Substitutions in an antibody Fv against a Rhizobium response regulator

The target is a response regulator transcription factor from Rhizobium, possibly a single domain of it: MRACPLKKSEVEIIQALANGRQLKQIARETGAPISTIHSSMQRVRERIGAGDTTASLVAHAMRKGWIQ

The starting Fv, with heavy (H:) and light (L:) chains each numbered sequentially, is: VH: QVQLKQSGPGLVQPSQSLSITCTVSGFSLKEYNIHWVRQSPGKGLEWLGVITIFSLELYNTPFTSRLSINKDNSKSQVFFKMNSLQSNDTAIYYCARPYQRPARNLAYWGQGTLVTVSA VL: DILLTQSPVILSVSPGERVSFSCRASQSVSNNLHWYQQRTNGSPRLLIKYATTSMDGIPSRFSGSGSGTDFTLSINSVESEDIADYYCQQSKQWPTTFGAGTKLELK

All structures and outcomes here are computed predictions, assessed at the binding interface, and none is measured.

Trial 1 makes the substitution H:Arg104→Gln in CDR-H3. Predicted affinity stays about the same. Neither side chain holds a steady contact with the target, so removing the charge seems to matter little in this setting. Elsewhere, H:Leu56 loses its packing against target Ile37. The starting sequence remains the working design.

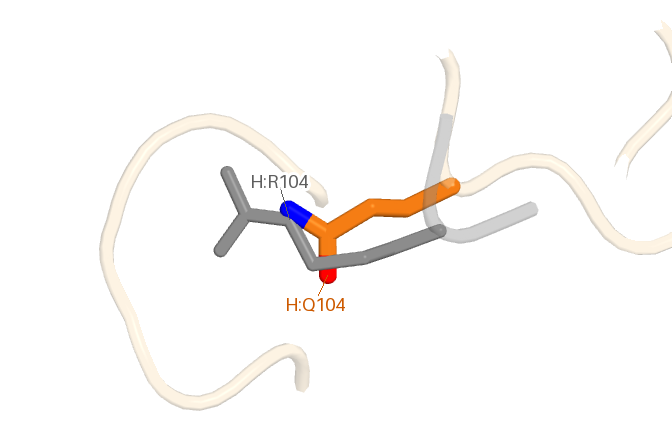
H:Arg104→Gln, with the old side chain gray and the new one orange; target residues, blue in these close-ups, are too distant to appear here. Dashes in these pictures mark polar contacts in a single prediction; the text counts only contacts that most of the models share.

Trial 2 tests H:Pro102→Glu, also in CDR-H3. The predicted effect is negative. Proline only grazes target Arg28, Glu29 and Gly31, whereas glutamate packs against the first two and forms a salt bridge with Arg28. H:Lys71 gains a backbone hydrogen bond with target Lys8, and H:Leu56 slips off Ile37. The added contacts do not explain the decline, though losing proline's rigidity or placing an acid near Glu29 could carry a cost. The substitution is dropped.

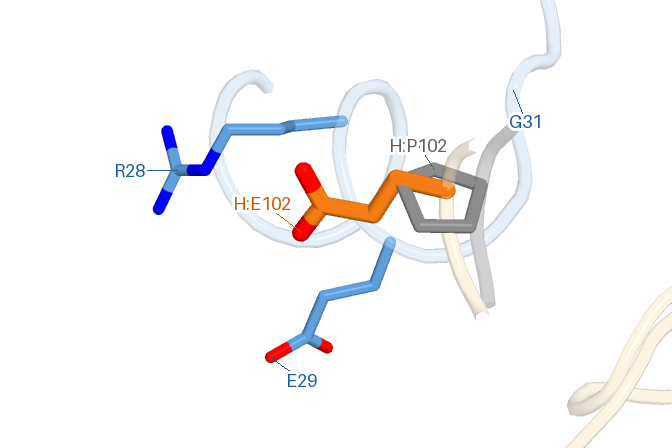
H:Pro102→Glu beside target Arg28, Glu29 and Gly31.

Trial 3 pairs H:Asn33→Asp in CDR-H1 with H:Pro102→Trp. By the model, this variant is far less likely to bind, and it has no reliable placement on the target. H:Asn33 had hydrogen-bonded to the backbone of target Thr30. Aspartate lacks the amide's hydrogen-bond donor, and tryptophan may be too bulky for proline's place, but the two effects cannot be separated. Neither is kept.

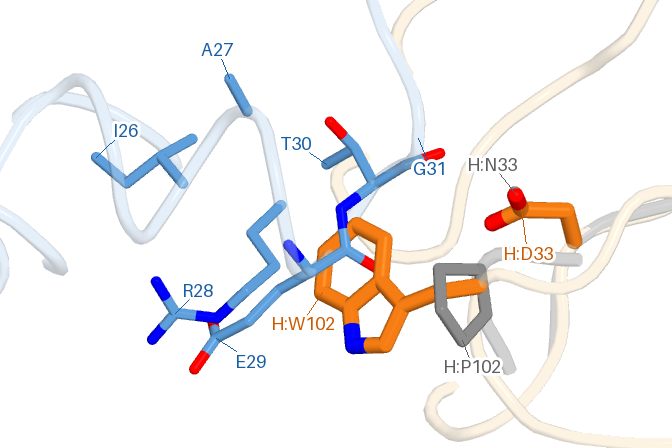
H:Pro102→Trp and H:Asn33→Asp, overlaid on the working design's pose, beside target residues Ile26 to Gly31.

Trial 4 combines H:Phe54→Leu in CDR-H2 with H:Arg101→Lys in CDR-H3. Predicted affinity rises. Phenylalanine lies against target Glu12, Ala16, Ile26 and Thr30, a largely nonpolar patch on the helices. Leucine keeps Glu12 and Thr30 and trades the other two for Ile13. H:Arg101 only brushed target Glu29, lysine finds no lasting partner, and H:Leu56 again leaves Ile37. Leucine may sit more comfortably in the patch, although neither substitution is tested alone. Both enter the working design.

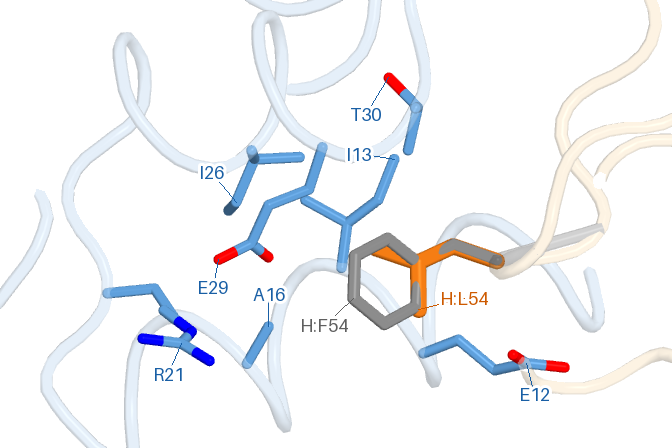
H:Phe54→Leu among target Glu12, Ile13, Ala16, Ile26 and Thr30.

Trial 5 makes H:Leu54→Tyr. The predicted effect is positive. Tyrosine gives up target Ile13 but recovers Ala16 and Ile26, keeps Glu12 and Thr30, and both packs against and hydrogen-bonds to Glu29. It probably suits the site because its ring covers the nonpolar surface while its hydroxyl can serve the acidic edge. Elsewhere, H:Lys71 gains the backbone hydrogen bond with target Lys8, and H:Leu58 loses target Pro33. H:Tyr54 is carried forward.

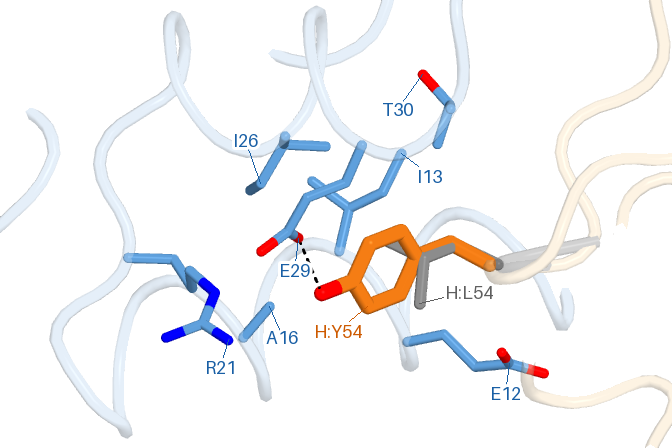
H:Leu54→Tyr among target Glu12, Ile13, Ala16, Ile26, Glu29 and Thr30.

Trial 6 tries H:Leu58→Arg in CDR-H2. Predicted affinity falls sharply, and the model cannot settle on a bound arrangement. Leucine had rested on Ala32 in a target loop. That small nonpolar surface offers nothing to balance a charge, which may be why a long, basic side chain fits poorly. H:Leu58 stays.

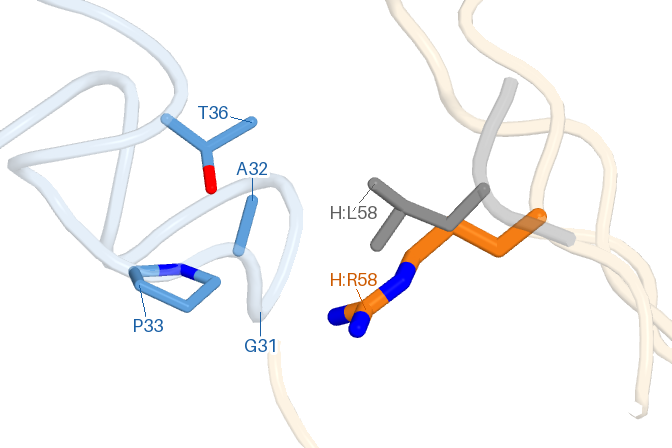
H:Leu58→Arg beside target Gly31, Ala32, Pro33 and Thr36.

Trial 7 introduces H:Ser55→Glu in the same CDR. The predicted effect is strongly negative. Both residues pack against target Lys8 and Ser9, but serine hydrogen-bonds to target Glu12, whereas glutamate puts a negative charge next to it. Exchanging a hydrogen bond for repulsion is the likely cause, and the nearby lysine does not appear to compensate. The H:Lys71 bond with Lys8 and the packing of H:Pro102 on target Thr30 also disappear. Serine is retained.

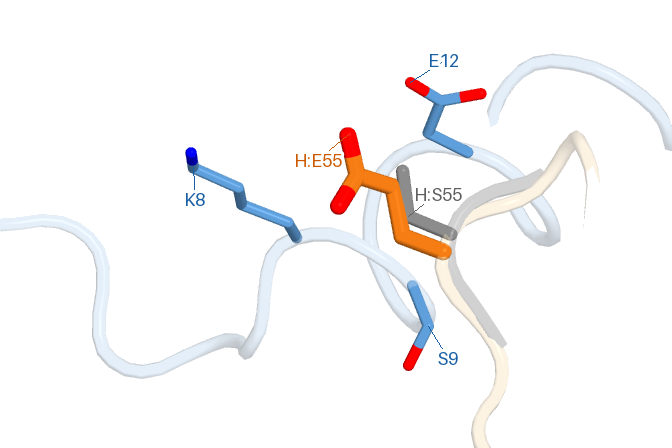
H:Ser55→Glu beside target Lys8, Ser9 and Glu12.

Trial 8 joins H:Tyr54→Val with H:Leu56→Asn. The variant is much less likely to bind, by the model, which yields no dependable complex. Valine is probably too short to span tyrosine's patch and cannot replace its hydrogen bond to target Glu29. H:Leu56 had only light contact with target Ser9, Ala32, Thr36 and Ile37, but a polar replacement may add to the loss. The working design is unchanged.

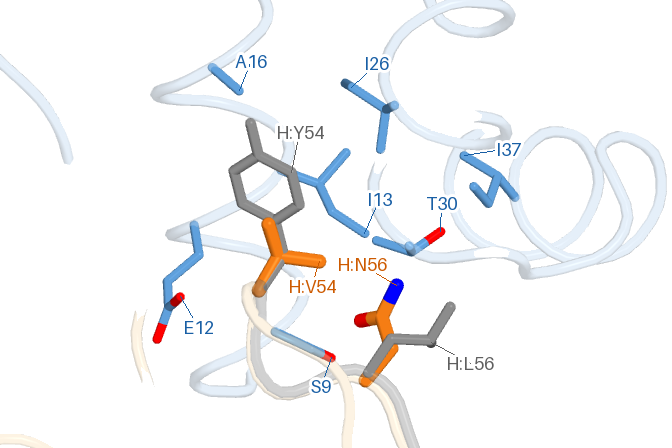
H:Tyr54→Val and H:Leu56→Asn, overlaid on the working design's pose, near target Ser9, Glu12, Ile13, Ala16, Ile26, Thr30 and Ile37.

Trial 9 makes H:Ile53→Phe and H:Tyr54→Phe. Predicted affinity falls steeply, with no trustworthy pose to inspect. H:Ile53 had packed against target Glu29, and removing the tyrosine hydroxyl takes away the hydrogen bond to that same residue. Phenylalanine at H:54 does dock in the starting design, so the new ring at H:53, or the two rings together, may crowd the site. Both substitutions are discarded.

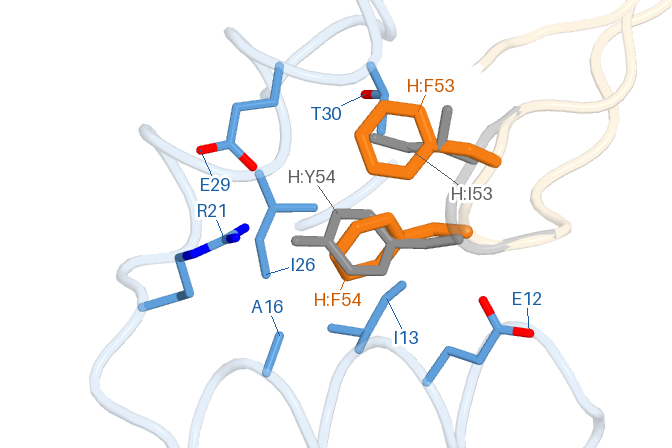
H:Tyr54→Phe and H:Ile53→Phe near target Glu12, Ile13, Ala16, Ile26, Glu29 and Thr30.

Trial 10 brings together H:Ile53→Leu, H:Lys101→Arg, H:Pro102→Glu and, in CDR-L1, L:Asn32→Asp. By the model, the result is more likely to bind. Unlike the lysine, the restored H:Arg101 packs against target Glu29 and forms a salt bridge with it, though it also approaches the like charge of target Arg21. H:Glu102 exchanges proline's packing on Glu29, Thr30 and Gly31 for packing and a salt bridge with target Arg28. H:Leu53 rests on Glu29 as isoleucine did, and L:32 has no steady contact in either form.

Nearby, H:Asn33 shifts its hydrogen bond from the backbone of Thr30 to that of Glu29, H:Tyr54 adds target Ile13, H:Leu56 takes over target Ser9 from H:Ser55, and the H:Lys71 bond is lost. The complementary charges facing Arg28 and Glu29 are a plausible source of the gain. However, H:Glu102 alone was unfavorable in trial 2, even with H:Arg101 present, so any benefit seems to depend on its surroundings. All four substitutions pass into the working design, with none credited individually.

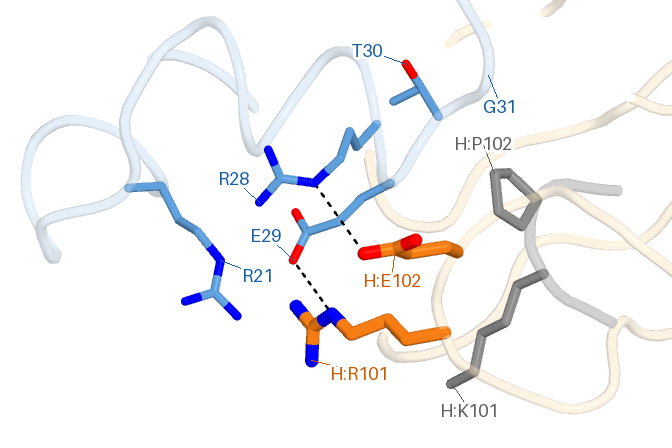
H:Pro102→Glu and H:Lys101→Arg beside target Arg21, Arg28, Glu29, Thr30 and Gly31.

Trial 11 tests H:Leu56→Tyr. The predicted effect is large and negative. Leucine packs against target Ser9, while tyrosine lies against target Ala32 instead and H:Ser55 returns to Ser9. So modest an exchange does not account for the size of the loss, though the larger ring may disturb how CDR-H2 sits. Leucine stays.

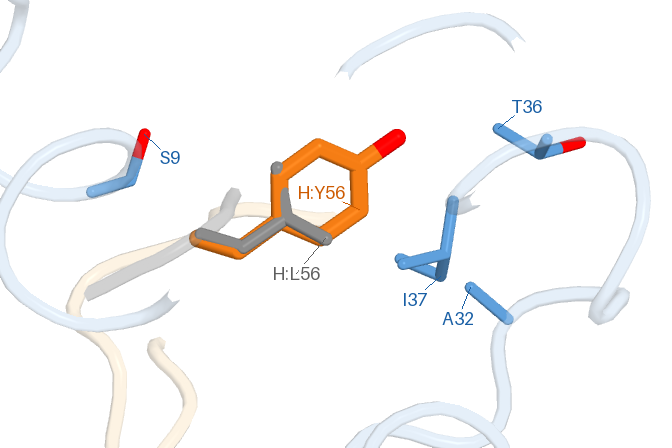
H:Leu56→Tyr among target Ser9, Ala32, Thr36 and Ile37.

Trial 12 applies two reversions, H:Leu53→Ile and L:Asp32→Asn. Predicted affinity falls a long way. Either residue at H:53 packs against target Glu29, and L:32 still has no steady partner. The variant even gains contacts: H:Ser55 with target Ser9, H:Lys71 with Lys8, and L:Trp94 with the backbone of Gly31. The contacts therefore leave the result unexplained. At least one of the two positions seems to matter, perhaps through loop shape or longer-range electrostatics, and H:Leu53 and L:Asp32 both remain.

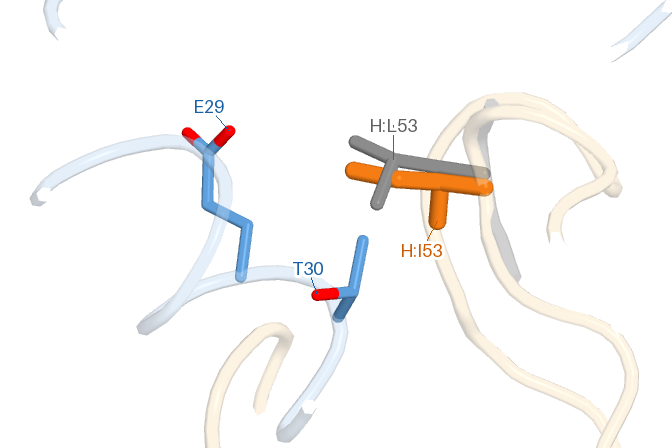
H:Leu53→Ile beside target Glu29 and Thr30.

Trial 13 combines H:Tyr54→Val, H:Leu58→Met, H:Glu102→Tyr and H:Ala103→Ser. The model makes this variant far less likely to bind. Valine reaches only target Glu12 and Ile13, giving up Ala16, Ile26, Thr30 and Glu29 with its hydrogen bond. Methionine merely skims Thr30, Gly31 and Ala32, where leucine packed on Ala32. H:Tyr102 still lies against Arg28 but cannot form the salt bridge, and H:103 stays clear of the target. New contacts from H:Lys71 to Lys8 and from L:Trp94 to Gly31 apparently cannot offset these losses, whose separate shares are unknown. None of the four is kept.

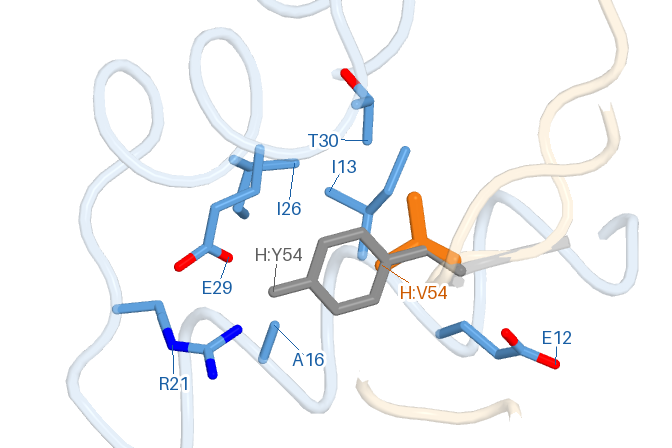
H:Tyr54→Val among target Glu12, Ile13, Ala16, Ile26, Glu29 and Thr30.

Trial 14 makes H:Asn33→Ser, H:Thr52→Gln, H:Tyr54→Asn and H:Arg101→Ser. The predicted effect is severely negative, and no credible docking emerges. Three of the original residues engaged target Glu29, through a backbone hydrogen bond, the tyrosine's hydrogen bond and a salt bridge, while H:Thr52 packed against target Thr30. Disturbing them all, along with the ring over the nonpolar patch, probably leaves too little to anchor the antibody. The working design stands.

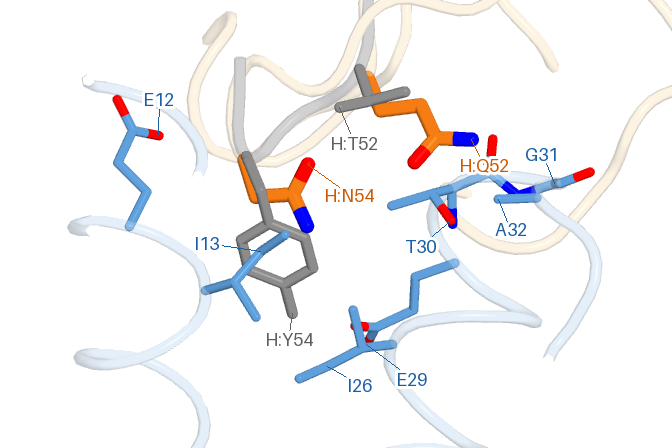
H:Tyr54→Asn and H:Thr52→Gln, overlaid on the working design's pose, near target Glu12, Ile13, Ile26, Glu29, Thr30 and Gly31.

Trial 15 returns to H:Arg104→Gln. Predicted affinity rises. Arginine still has no steady contact, but glutamine now hydrogen-bonds to the backbone of target Arg28 and Glu29 and packs against Gly31. Its amide is well suited to exposed backbone at the end of a helix. The same substitution made no real difference in trial 1, so the intervening changes, perhaps the neighboring H:Glu102, seem to have brought this position within reach. H:Gln104 joins the working design.

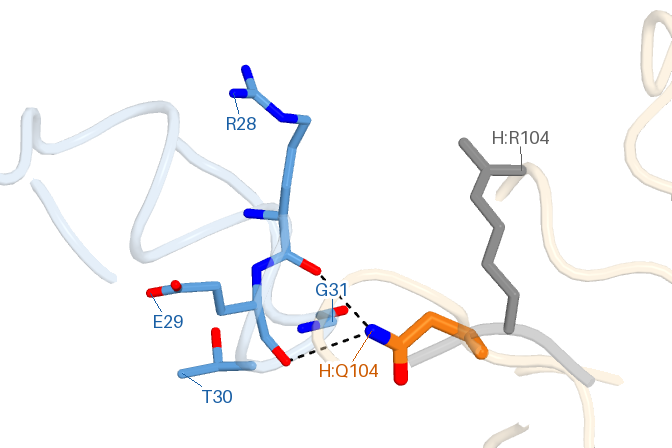
H:Arg104→Gln beside target Arg28, Glu29, Thr30 and Gly31.

The design from trial 15 is the best overall, with a confidently modelled interface and a predicted affinity far above that of the start. It carries H:Ile53→Leu, H:Phe54→Tyr, H:Pro102→Glu, H:Arg104→Gln and L:Asn32→Asp.

Its sequence is: VH: QVQLKQSGPGLVQPSQSLSITCTVSGFSLKEYNIHWVRQSPGKGLEWLGVITLYSLELYNTPFTSRLSINKDNSKSQVFFKMNSLQSNDTAIYYCARPYQREAQNLAYWGQGTLVTVSA VL: DILLTQSPVILSVSPGERVSFSCRASQSVSNDLHWYQQRTNGSPRLLIKYATTSMDGIPSRFSGSGSGTDFTLSINSVESEDIADYYCQQSKQWPTTFGAGTKLELK

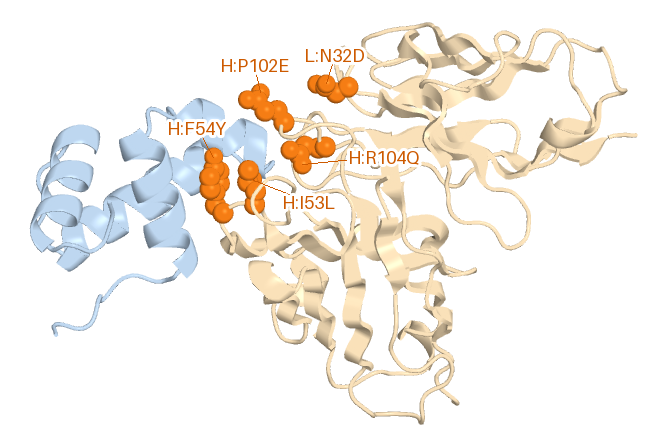
The final complex, with the target pale blue, the binder pale orange and the side chains that differ from the start as orange spheres.

The predictions favor a binder that covers the target patch of Glu12, Ile13, Ala16, Ile26 and Thr30 with a tyrosine at H:54, hydrogen-bonded to Glu29. Around it, they favor a small hydrogen-bond donor at H:55 for Glu12, threonine at H:52 against Thr30, and leucines at H:53, H:56 and H:58 against Glu29, Ser9 and Ala32. At the helix end, the preferred set has H:Arg101 paired with Glu29, H:Glu102 paired with Arg28, and the neutral amides H:Asn33 and H:Gln104 bonding to backbone. The gains with H:Glu102 and H:Gln104 appear only alongside other changes. In the light chain, L:Trp94 rests on target Pro33, and L:Asp32 is worth keeping with H:Leu53 despite its lack of contacts.

The predictions argue against an acid at H:55 beside Glu12, tyrosine at H:56 and arginine at H:58. Valine or asparagine at H:54, phenylalanine at H:53, and aspartate or serine at H:33 also look risky, although each appears only in combination with other substitutions.